# A minibinder at the edge of a ChrR-like cupin

The starting design is a 73-residue minibinder that lays its third strand alongside a strand of its target, a ChrR-like cupin domain-containing protein from Burkholderiaceae.

Starting design: SRRRLRIIVERLFPDGRRTPRRLSRRAFARFLAAIRGRREPFGDPEPAIYEVRIIDDRGRNNRFWLEFYEDSR

Target: MRSNLIERTWTNLDAAPLASSAVMHLTDPTEAQWVGIVDLAASASYTLEAGHRHDLYVLQGHVEINGQTLEADDFLIRSDASVINAGENGARLLLYREATNSRGDSLVRRASERVWRAGVNPRMHVVPLAGGAQHVSLVAWQPGAHTGDHTHPRGEEIFVLSGELRDAENRYPAGTWLRLHPGARHAPFADTPTTILLRHGHLSDQHA

Predicted starting complex, target first:
Amino acid sequence: MRSNLIERTWTNLDAAPLASSAVMHLTDPTEAQWVGIVDLAASASYTLEAGHRHDLYVLQGHVEINGQTLEADDFLIRSDASVINAGENGARLLLYREATNSRGDSLVRRASERVWRAGVNPRMHVVPLAGGAQHVSLVAWQPGAHTGDHTHPRGEEIFVLSGELRDAENRYPAGTWLRLHPGARHAPFADTPTTILLRHGHLSDQHA
Amino acid sequence: SRRRLRIIVERLFPDGRRTPRRLSRRAFARFLAAIRGRREPFGDPEPAIYEVRIIDDRGRNNRFWLEFYEDSR
Repeated sequence: MRSNLIERTWTNLDAAPLASSAVMHLTDPTEAQWVGIVDLAASASYTLEAGHRHDLYVLQGHVEINGQTLEADDFLIRSDASVINAGENGARLLLYREATNSRGDSLVRRASERVWRAGVNPRMHVVPLAGGAQHVSLVAWQPGAHTGDHTHPRGEEIFVLSGELRDAENRYPAGTWLRLHPGARHAPFADTPTTILLRHGHLSDQHA
Repeated sequence: SRRRLRIIVERLFPDGRRTPRRLSRRAFARFLAAIRGRREPFGDPEPAIYEVRIIDDRGRNNRFWLEFYEDSR
């Protein structure tokens, strides 16, 4: 057992069709830093409550929100109340929620607009999606990529979008969500082409 | 490979009651199908949040919660 500071969930258990609406809470439903998978049936809707920042990543299908259409791999942040409407084939969404006093914040990052930049080494590339208090990025791993053993003082969350991330003891295929609490150590690597959504800076309000 | 999994589904009722059940893989597939069909999987009149724990043969816990969402027809 490596550490009790690392949570993990594999979300692709008996992959469900998009014909039904459900919420898979990856964190406790009452947790302040909430994460979930939202499956919307065709033309179903989902409400983003006021008083919260939501980070939304479209895993499958498409949705309309605030007059914008988001397709698979599009990313959005909203801090106002909103209604998400799934398209005619439904949608699957990765959703992050936290309380905020911010209002009117909105950001859209479309898959068609991505510019990959060099990462920490030649086998890794990065697309920043959001900055500020919460950092969100995509990280692409070529086979043989690794970061070495390290810690994140403010924690880290990873969702494996494609491929498989690994460490010495575990495999994290596509659909795996990981949360590394502050102080957790991790030495991830990839043997196959792998893309992750990385979010950090959100698990601690205290700074050294 | 053939892995032995313990699947525990616990219904969390609005009044705070919790009712754990161990499911076979096949029963769990039926549970998921019921959720996708917007039917209460255990025949109860008030669906609630379901806590799911899937524990492999090394004691590793994959834990999440499922909730019906009633906004579509």

Binder Trp65 and Glu67 pair backbones with target His25 and Val23, while binder Phe64 and Leu66 rest against target Met24. The binder's first helix and nearby loops flank this pairing.

All structures and binding changes here are computed, with no measurement to confirm them. Each step makes one swap in the running best, and only improvements carry forward.

## The flanking loops and first helix

Does swapping glutamate 46 to aspartate leave binding intact? Yes, predicted binding is essentially untouched. Neither acid makes lasting contact with the target from this binder loop, so shortening the side chain seems to matter little.

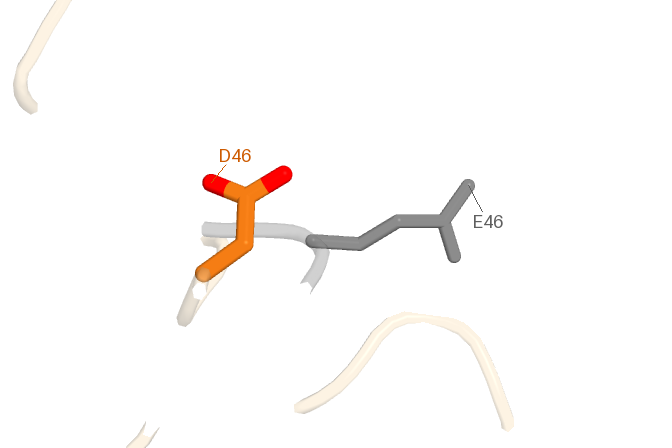
Glutamate 46 to aspartate, old side chain gray and new orange, with no target residue (blue in other close-ups) near enough to draw. Throughout, dashed lines are the polar contacts of just the one model drawn; the description keeps to bonds found in a majority of the models.

Could swapping tyrosine 69 to leucine cost the binder some grip? No, the modelled grip tightens, and this becomes the running best. The loop tyrosine lies against target Ser21, Leu40, Ser45 and Tyr46, hydrogen bonding to the Ser45 backbone. Leucine instead nestles against target Ser21, Ala22, Val23 and Tyr46 and pairs backbones with Ser21. Extending the strand pairing may outweigh the losses, which include binder Arg36's bond to target Ser20 and binder Asp71's contact with target Ala44.

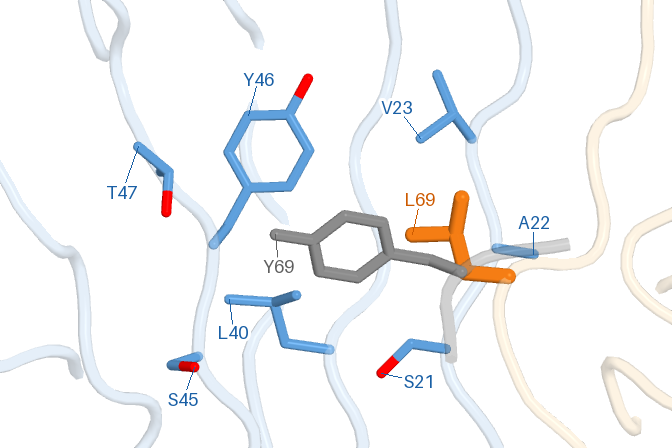
Tyrosine 69 to leucine, with target Ser21, Ala22, Val23, Leu40, Ser45 and Tyr46.

Is the binder worse than the running best after swapping arginine 36 to phenylalanine? No, it is predicted to bind about the same. This helix arginine only grazes target Asp14, Ala15, Ala16 and Leu18. Phenylalanine leans on target Ala15 and Ala22 and bonds through its backbone to Ser20, without evident net benefit.

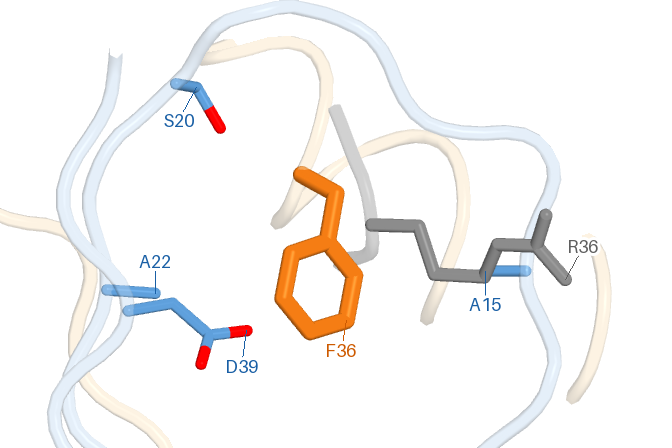
Arginine 36 to phenylalanine, the old binder overlaid on the new pose, with target Ala15, Ser20, Ala22 and Asp39.

Would swapping glycine 37 to tyrosine be a step backward? No, in the model it is more like standing still. Both residues merely brush target Ala19 from the helix, so the added ring apparently finds little to hold.

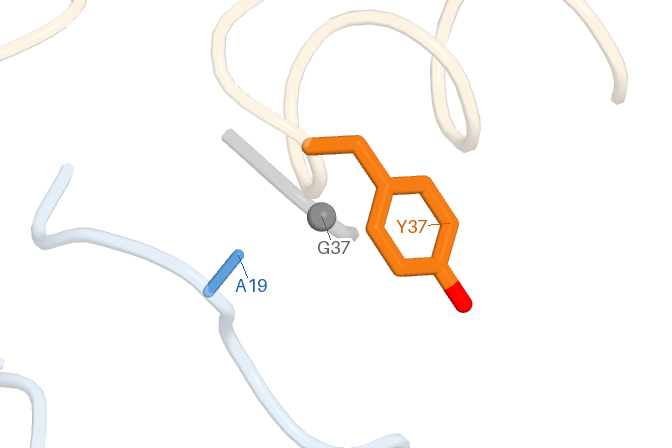
Glycine 37 to tyrosine, the old binder overlaid on the new pose, with target Ala19.

Does binding survive swapping glutamate 70 to aspartate? Yes, with little predicted change. The swap preserves the charge at a loop position where neither residue steadily engages the target.

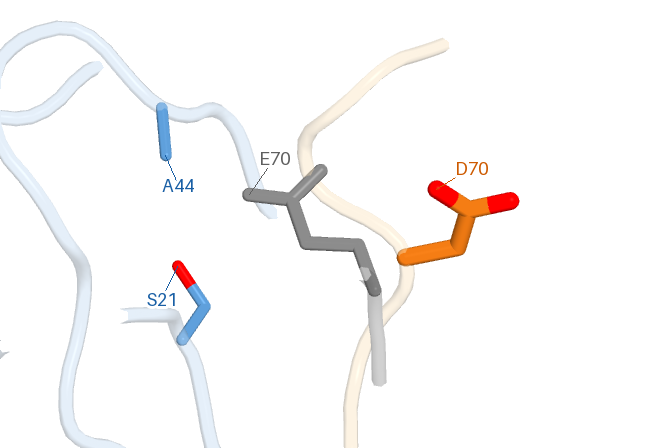
Glutamate 70 to aspartate, with target Ser21 and Ala44.

## The pairing strand and the loop after the helix

Could swapping phenylalanine 64 to glutamine loosen the binder's grip? Yes, the predicted grip loosens greatly. The ring on this strand presses against target Thr9 and Met24, whereas glutamine only skims Thr9, Trp10 and His25. A polar amide probably cannot replace that hydrophobic packing.

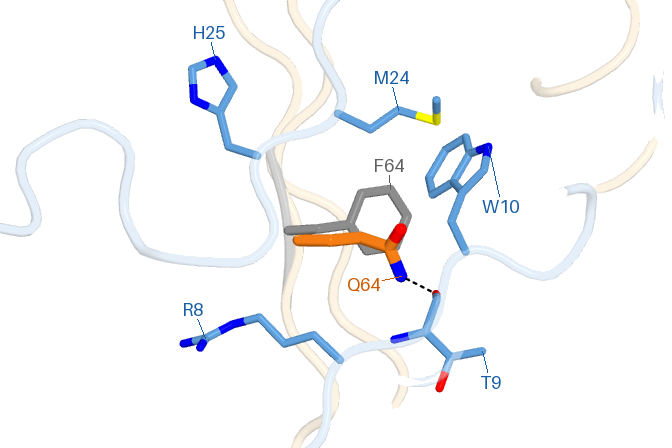
Phenylalanine 64 to glutamine, with target Thr9, Trp10, Met24 and His25.

Is the binder worse than the running best after swapping phenylalanine 64 to arginine? Yes, it is predicted to bind far worse. No reliable bound arrangement emerges, so its contacts are unknown. A charge plausibly suits the ring's place against target Thr9 and Met24 poorly.

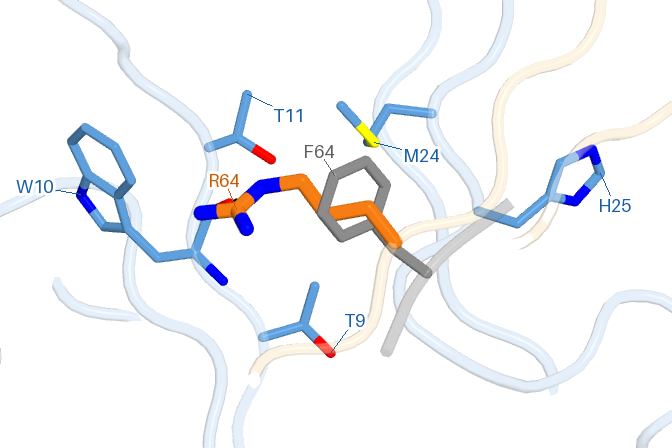
Phenylalanine 64 to arginine, with target Thr9, Trp10, Met24 and His25.

Would swapping arginine 38 to glutamine set the binder back? No, predicted binding stays about level. In the loop after the helix, arginine rests on target Ser20. Glutamine contacts target Ala19 too and hydrogen bonds to Ser20, while binder Ser72 gains a bond to target Ser45. These polar bonds may do little more than replace bonds to water.

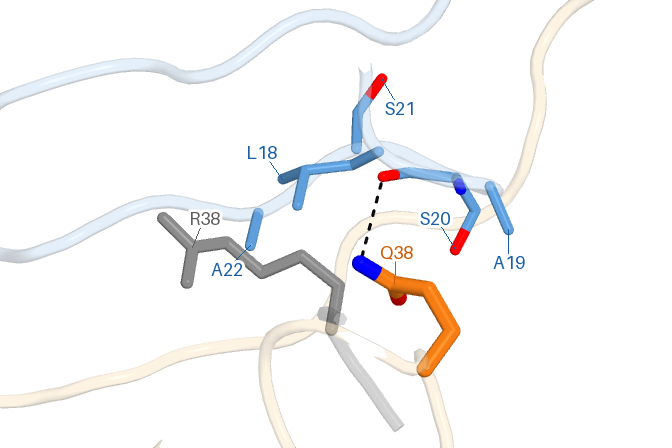
Arginine 38 to glutamine, the old binder overlaid on the new pose, with target Leu18 through Ala22.

Does swapping phenylalanine 68 to isoleucine leave binding intact? Yes, and predicted binding improves, so Ile68 joins the running best. Phenylalanine grazes target Ser21, and isoleucine only brushes Ser20, Ser21 and Ala22, so contacts do not explain the gain. Isoleucine's branched side chain favors strand geometry, which might help.

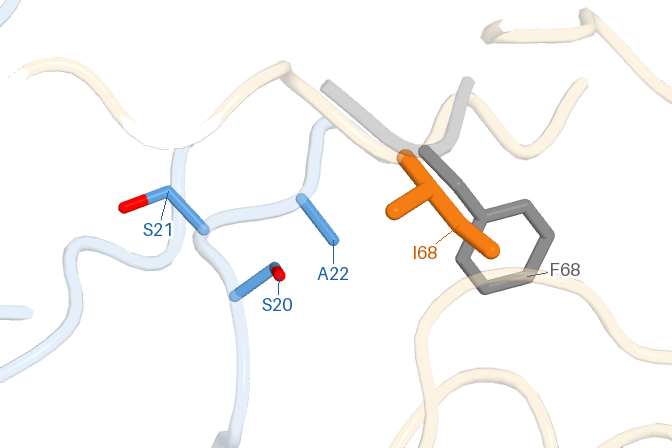
Phenylalanine 68 to isoleucine, with target Ser20, Ser21 and Ala22.

Could swapping glutamate 67 to phenylalanine cost the binder some grip? Yes, a great deal in the prediction. Glutamate pairs backbones with target Val23 and hydrogen bonds to His25, while the variant cannot be placed on the target with confidence. A bulky ring lacking a polar group probably suits this strand position badly.

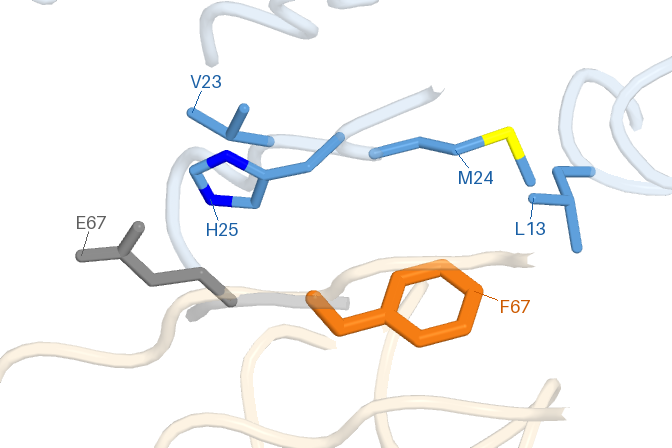
Glutamate 67 to phenylalanine, the variant overlaid on the earlier pose, with target Leu13, Val23, Met24 and His25.

Is the binder worse than the running best after swapping arginine 38 to glycine? No, it is predicted to bind far better, and Gly38 carries forward. Arginine has no persistent target contact in this background, and glycine scarcely reaches target Ser20. Elsewhere, however, binder Arg36 gains a backbone pairing with target Ala19, and binder Asn62 a hydrogen bond to the target Trp10 backbone. Glycine's backbone freedom may let the neighboring helix settle against the target.

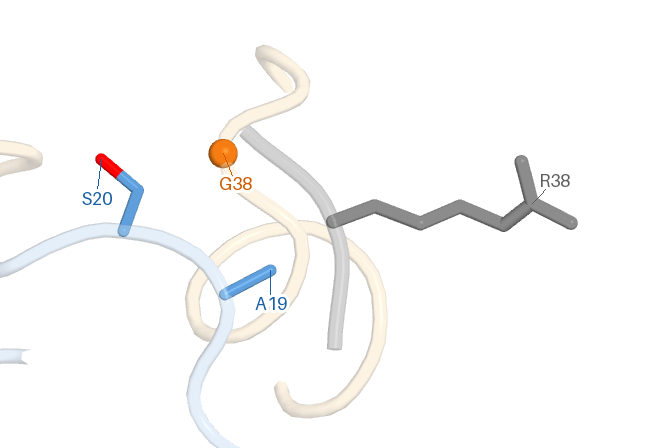
Arginine 38 to glycine, with target Ala19 and Ser20.

Would swapping glutamate 67 to asparagine be a step backward? No, computed binding holds about steady. Asparagine retains both the backbone pairing with target Val23 and the hydrogen bond to His25, suggesting that hydrogen bonding matters more here than negative charge.

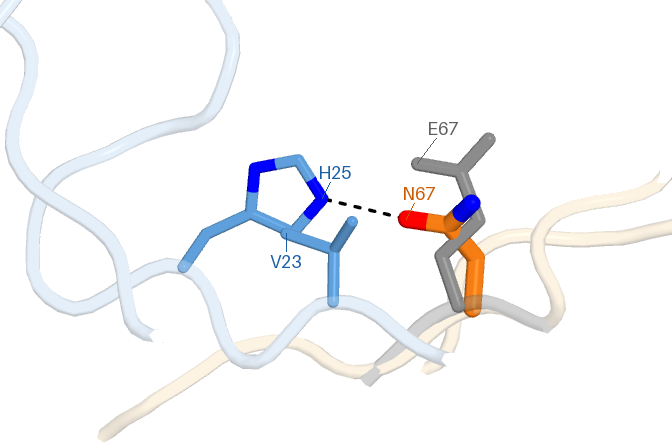
Glutamate 67 to asparagine, with target Val23 and His25.

Does swapping glycine 38 to serine leave binding intact? No, it impairs predicted binding. Glycine's light touch on target Ser20 disappears, and binder Arg36 loses its backbone pairing with that residue. Even a small side chain may restrict the loop's shape.

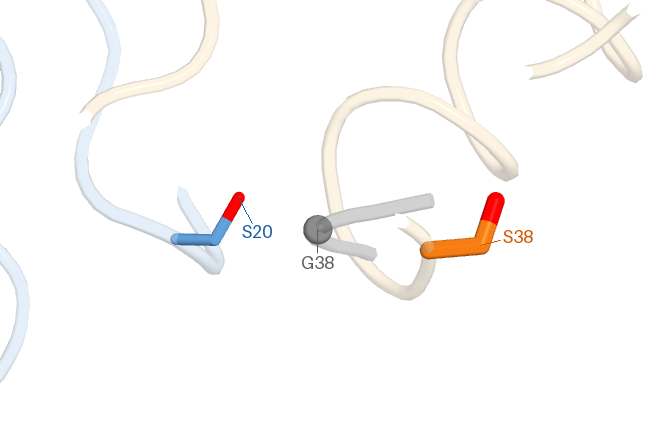
Glycine 38 to serine, with target Ser20.

Could swapping isoleucine 68 to tryptophan weaken the binder's grip? Yes, the modelled grip loosens. Both residues only skim target Ser20, Ser21 and Ala22, leaving the loss unexplained by contacts. Since phenylalanine also trails isoleucine, this strand position seems to prefer a compact, branched side chain to a ring.

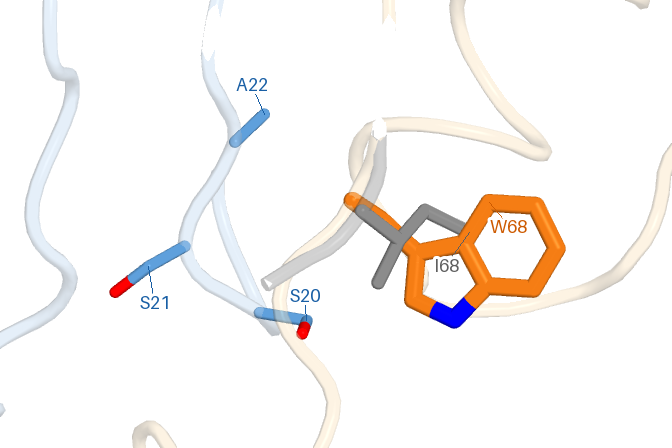
Isoleucine 68 to tryptophan, with target Ser20, Ser21 and Ala22.

## Around the rim of the interface

Is the binder worse than the running best after swapping isoleucine 49 to asparagine? Yes, it is expected to bind far worse. This loop isoleucine sits against target Pro29, whereas asparagine finds no steady partner. Binder Arg36 also loses its pairing with target Ser20, and binder Asn62 its bond and packing with target Trp10. The hydrophobic contact may therefore help seat the whole binder.

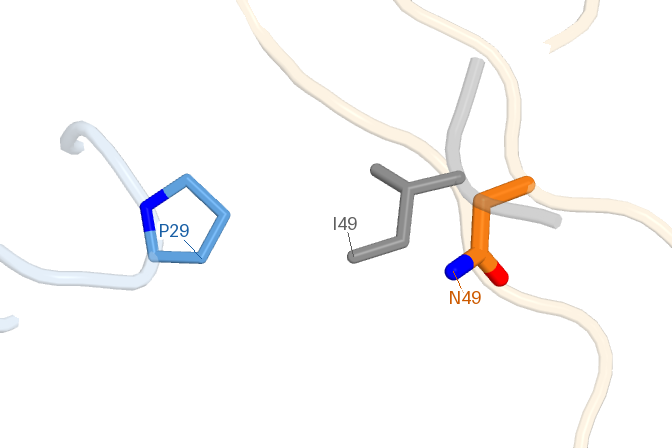
Isoleucine 49 to asparagine, with target Pro29.

Would swapping arginine 60 to leucine set the binder back? No, predicted binding hardly moves. This strand arginine hydrogen bonds to target Asn170 but also lies against the like-charged target Arg8. Leucine holds neither contact, so the lost bond and relieved repulsion may cancel.

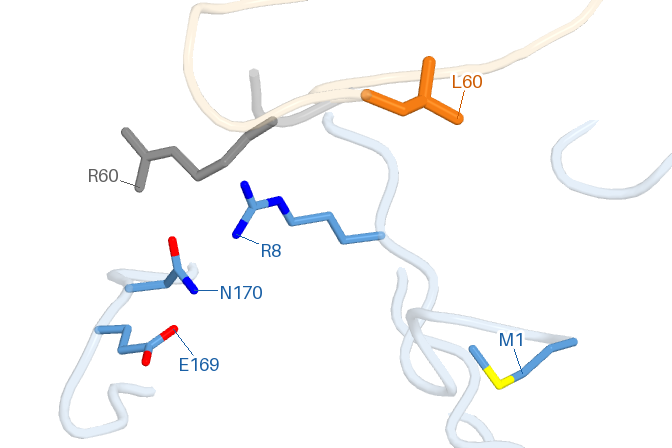
Arginine 60 to leucine, with target Met1, Arg8, Glu169 and Asn170.

Does swapping glycine 38 to asparagine leave binding intact? No, predicted binding suffers. Asparagine rests against target Ser20, which glycine only brushes, but binder Leu32 loses contact with target Leu13. As with serine, the loop's shape seems to matter more than its direct contacts.

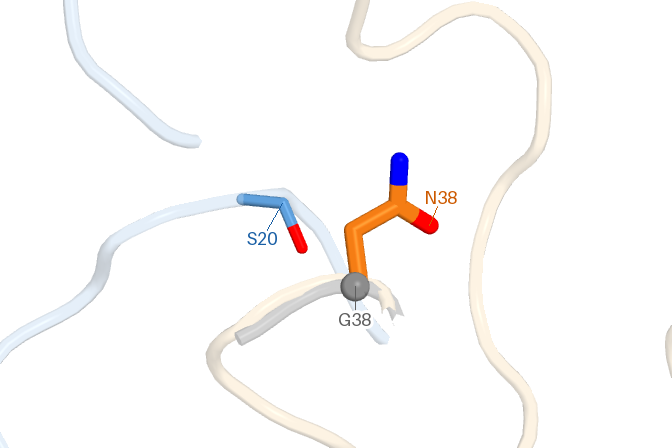
Glycine 38 to asparagine, with target Ser20.

## The interface as a whole

The overall best design combines tyrosine 69 to leucine, phenylalanine 68 to isoleucine and arginine 38 to glycine, and is predicted to bind far better than the start.

Its sequence: SRRRLRIIVERLFPDGRRTPRRLSRRAFARFLAAIRGGREPFGDPEPAIYEVRIIDDRGRNNRFWLEILEDSR

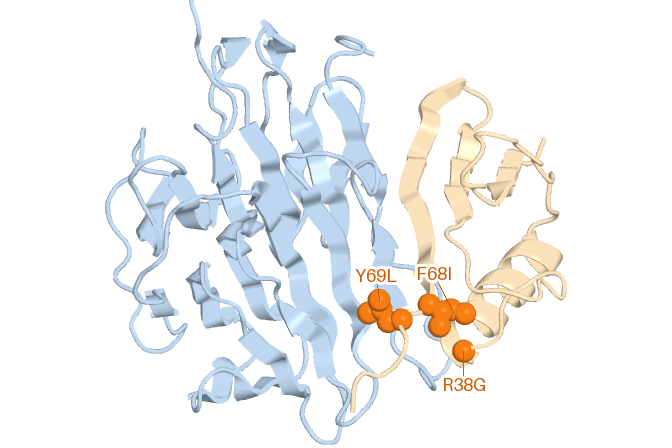
The final complex, target pale blue and binder pale orange, with side chains that differ from the start as orange spheres.

The predictions favor a binder that pairs backbones with target His25, Val23 and Ser21 through positions 65, 67 and 69, supported by hydrophobic side chains: phenylalanine at 64 against target Thr9, Leu13 and Met24, isoleucine at 49 against target Pro29, and leucine at 69 against target Val23 and Tyr46. Binder Trp65 and Leu66 add packing, though no swap tests them.

Binder position 67 favors a hydrogen-bonding partner for target His25, either glutamate or asparagine, and 68 favors isoleucine. Glycine does best at 38, where it accompanies binder Arg36 pairing with target Ala19 and Ser20 and forming a salt bridge to target Asp39.

The swaps tried at binder positions 36, 37, 46, 60 and 70 make little predicted difference in their respective backgrounds. The predictions advise against polar or charged replacements at 64, asparagine at 49, aromatic rings at 67 or 68, and giving up glycine at 38.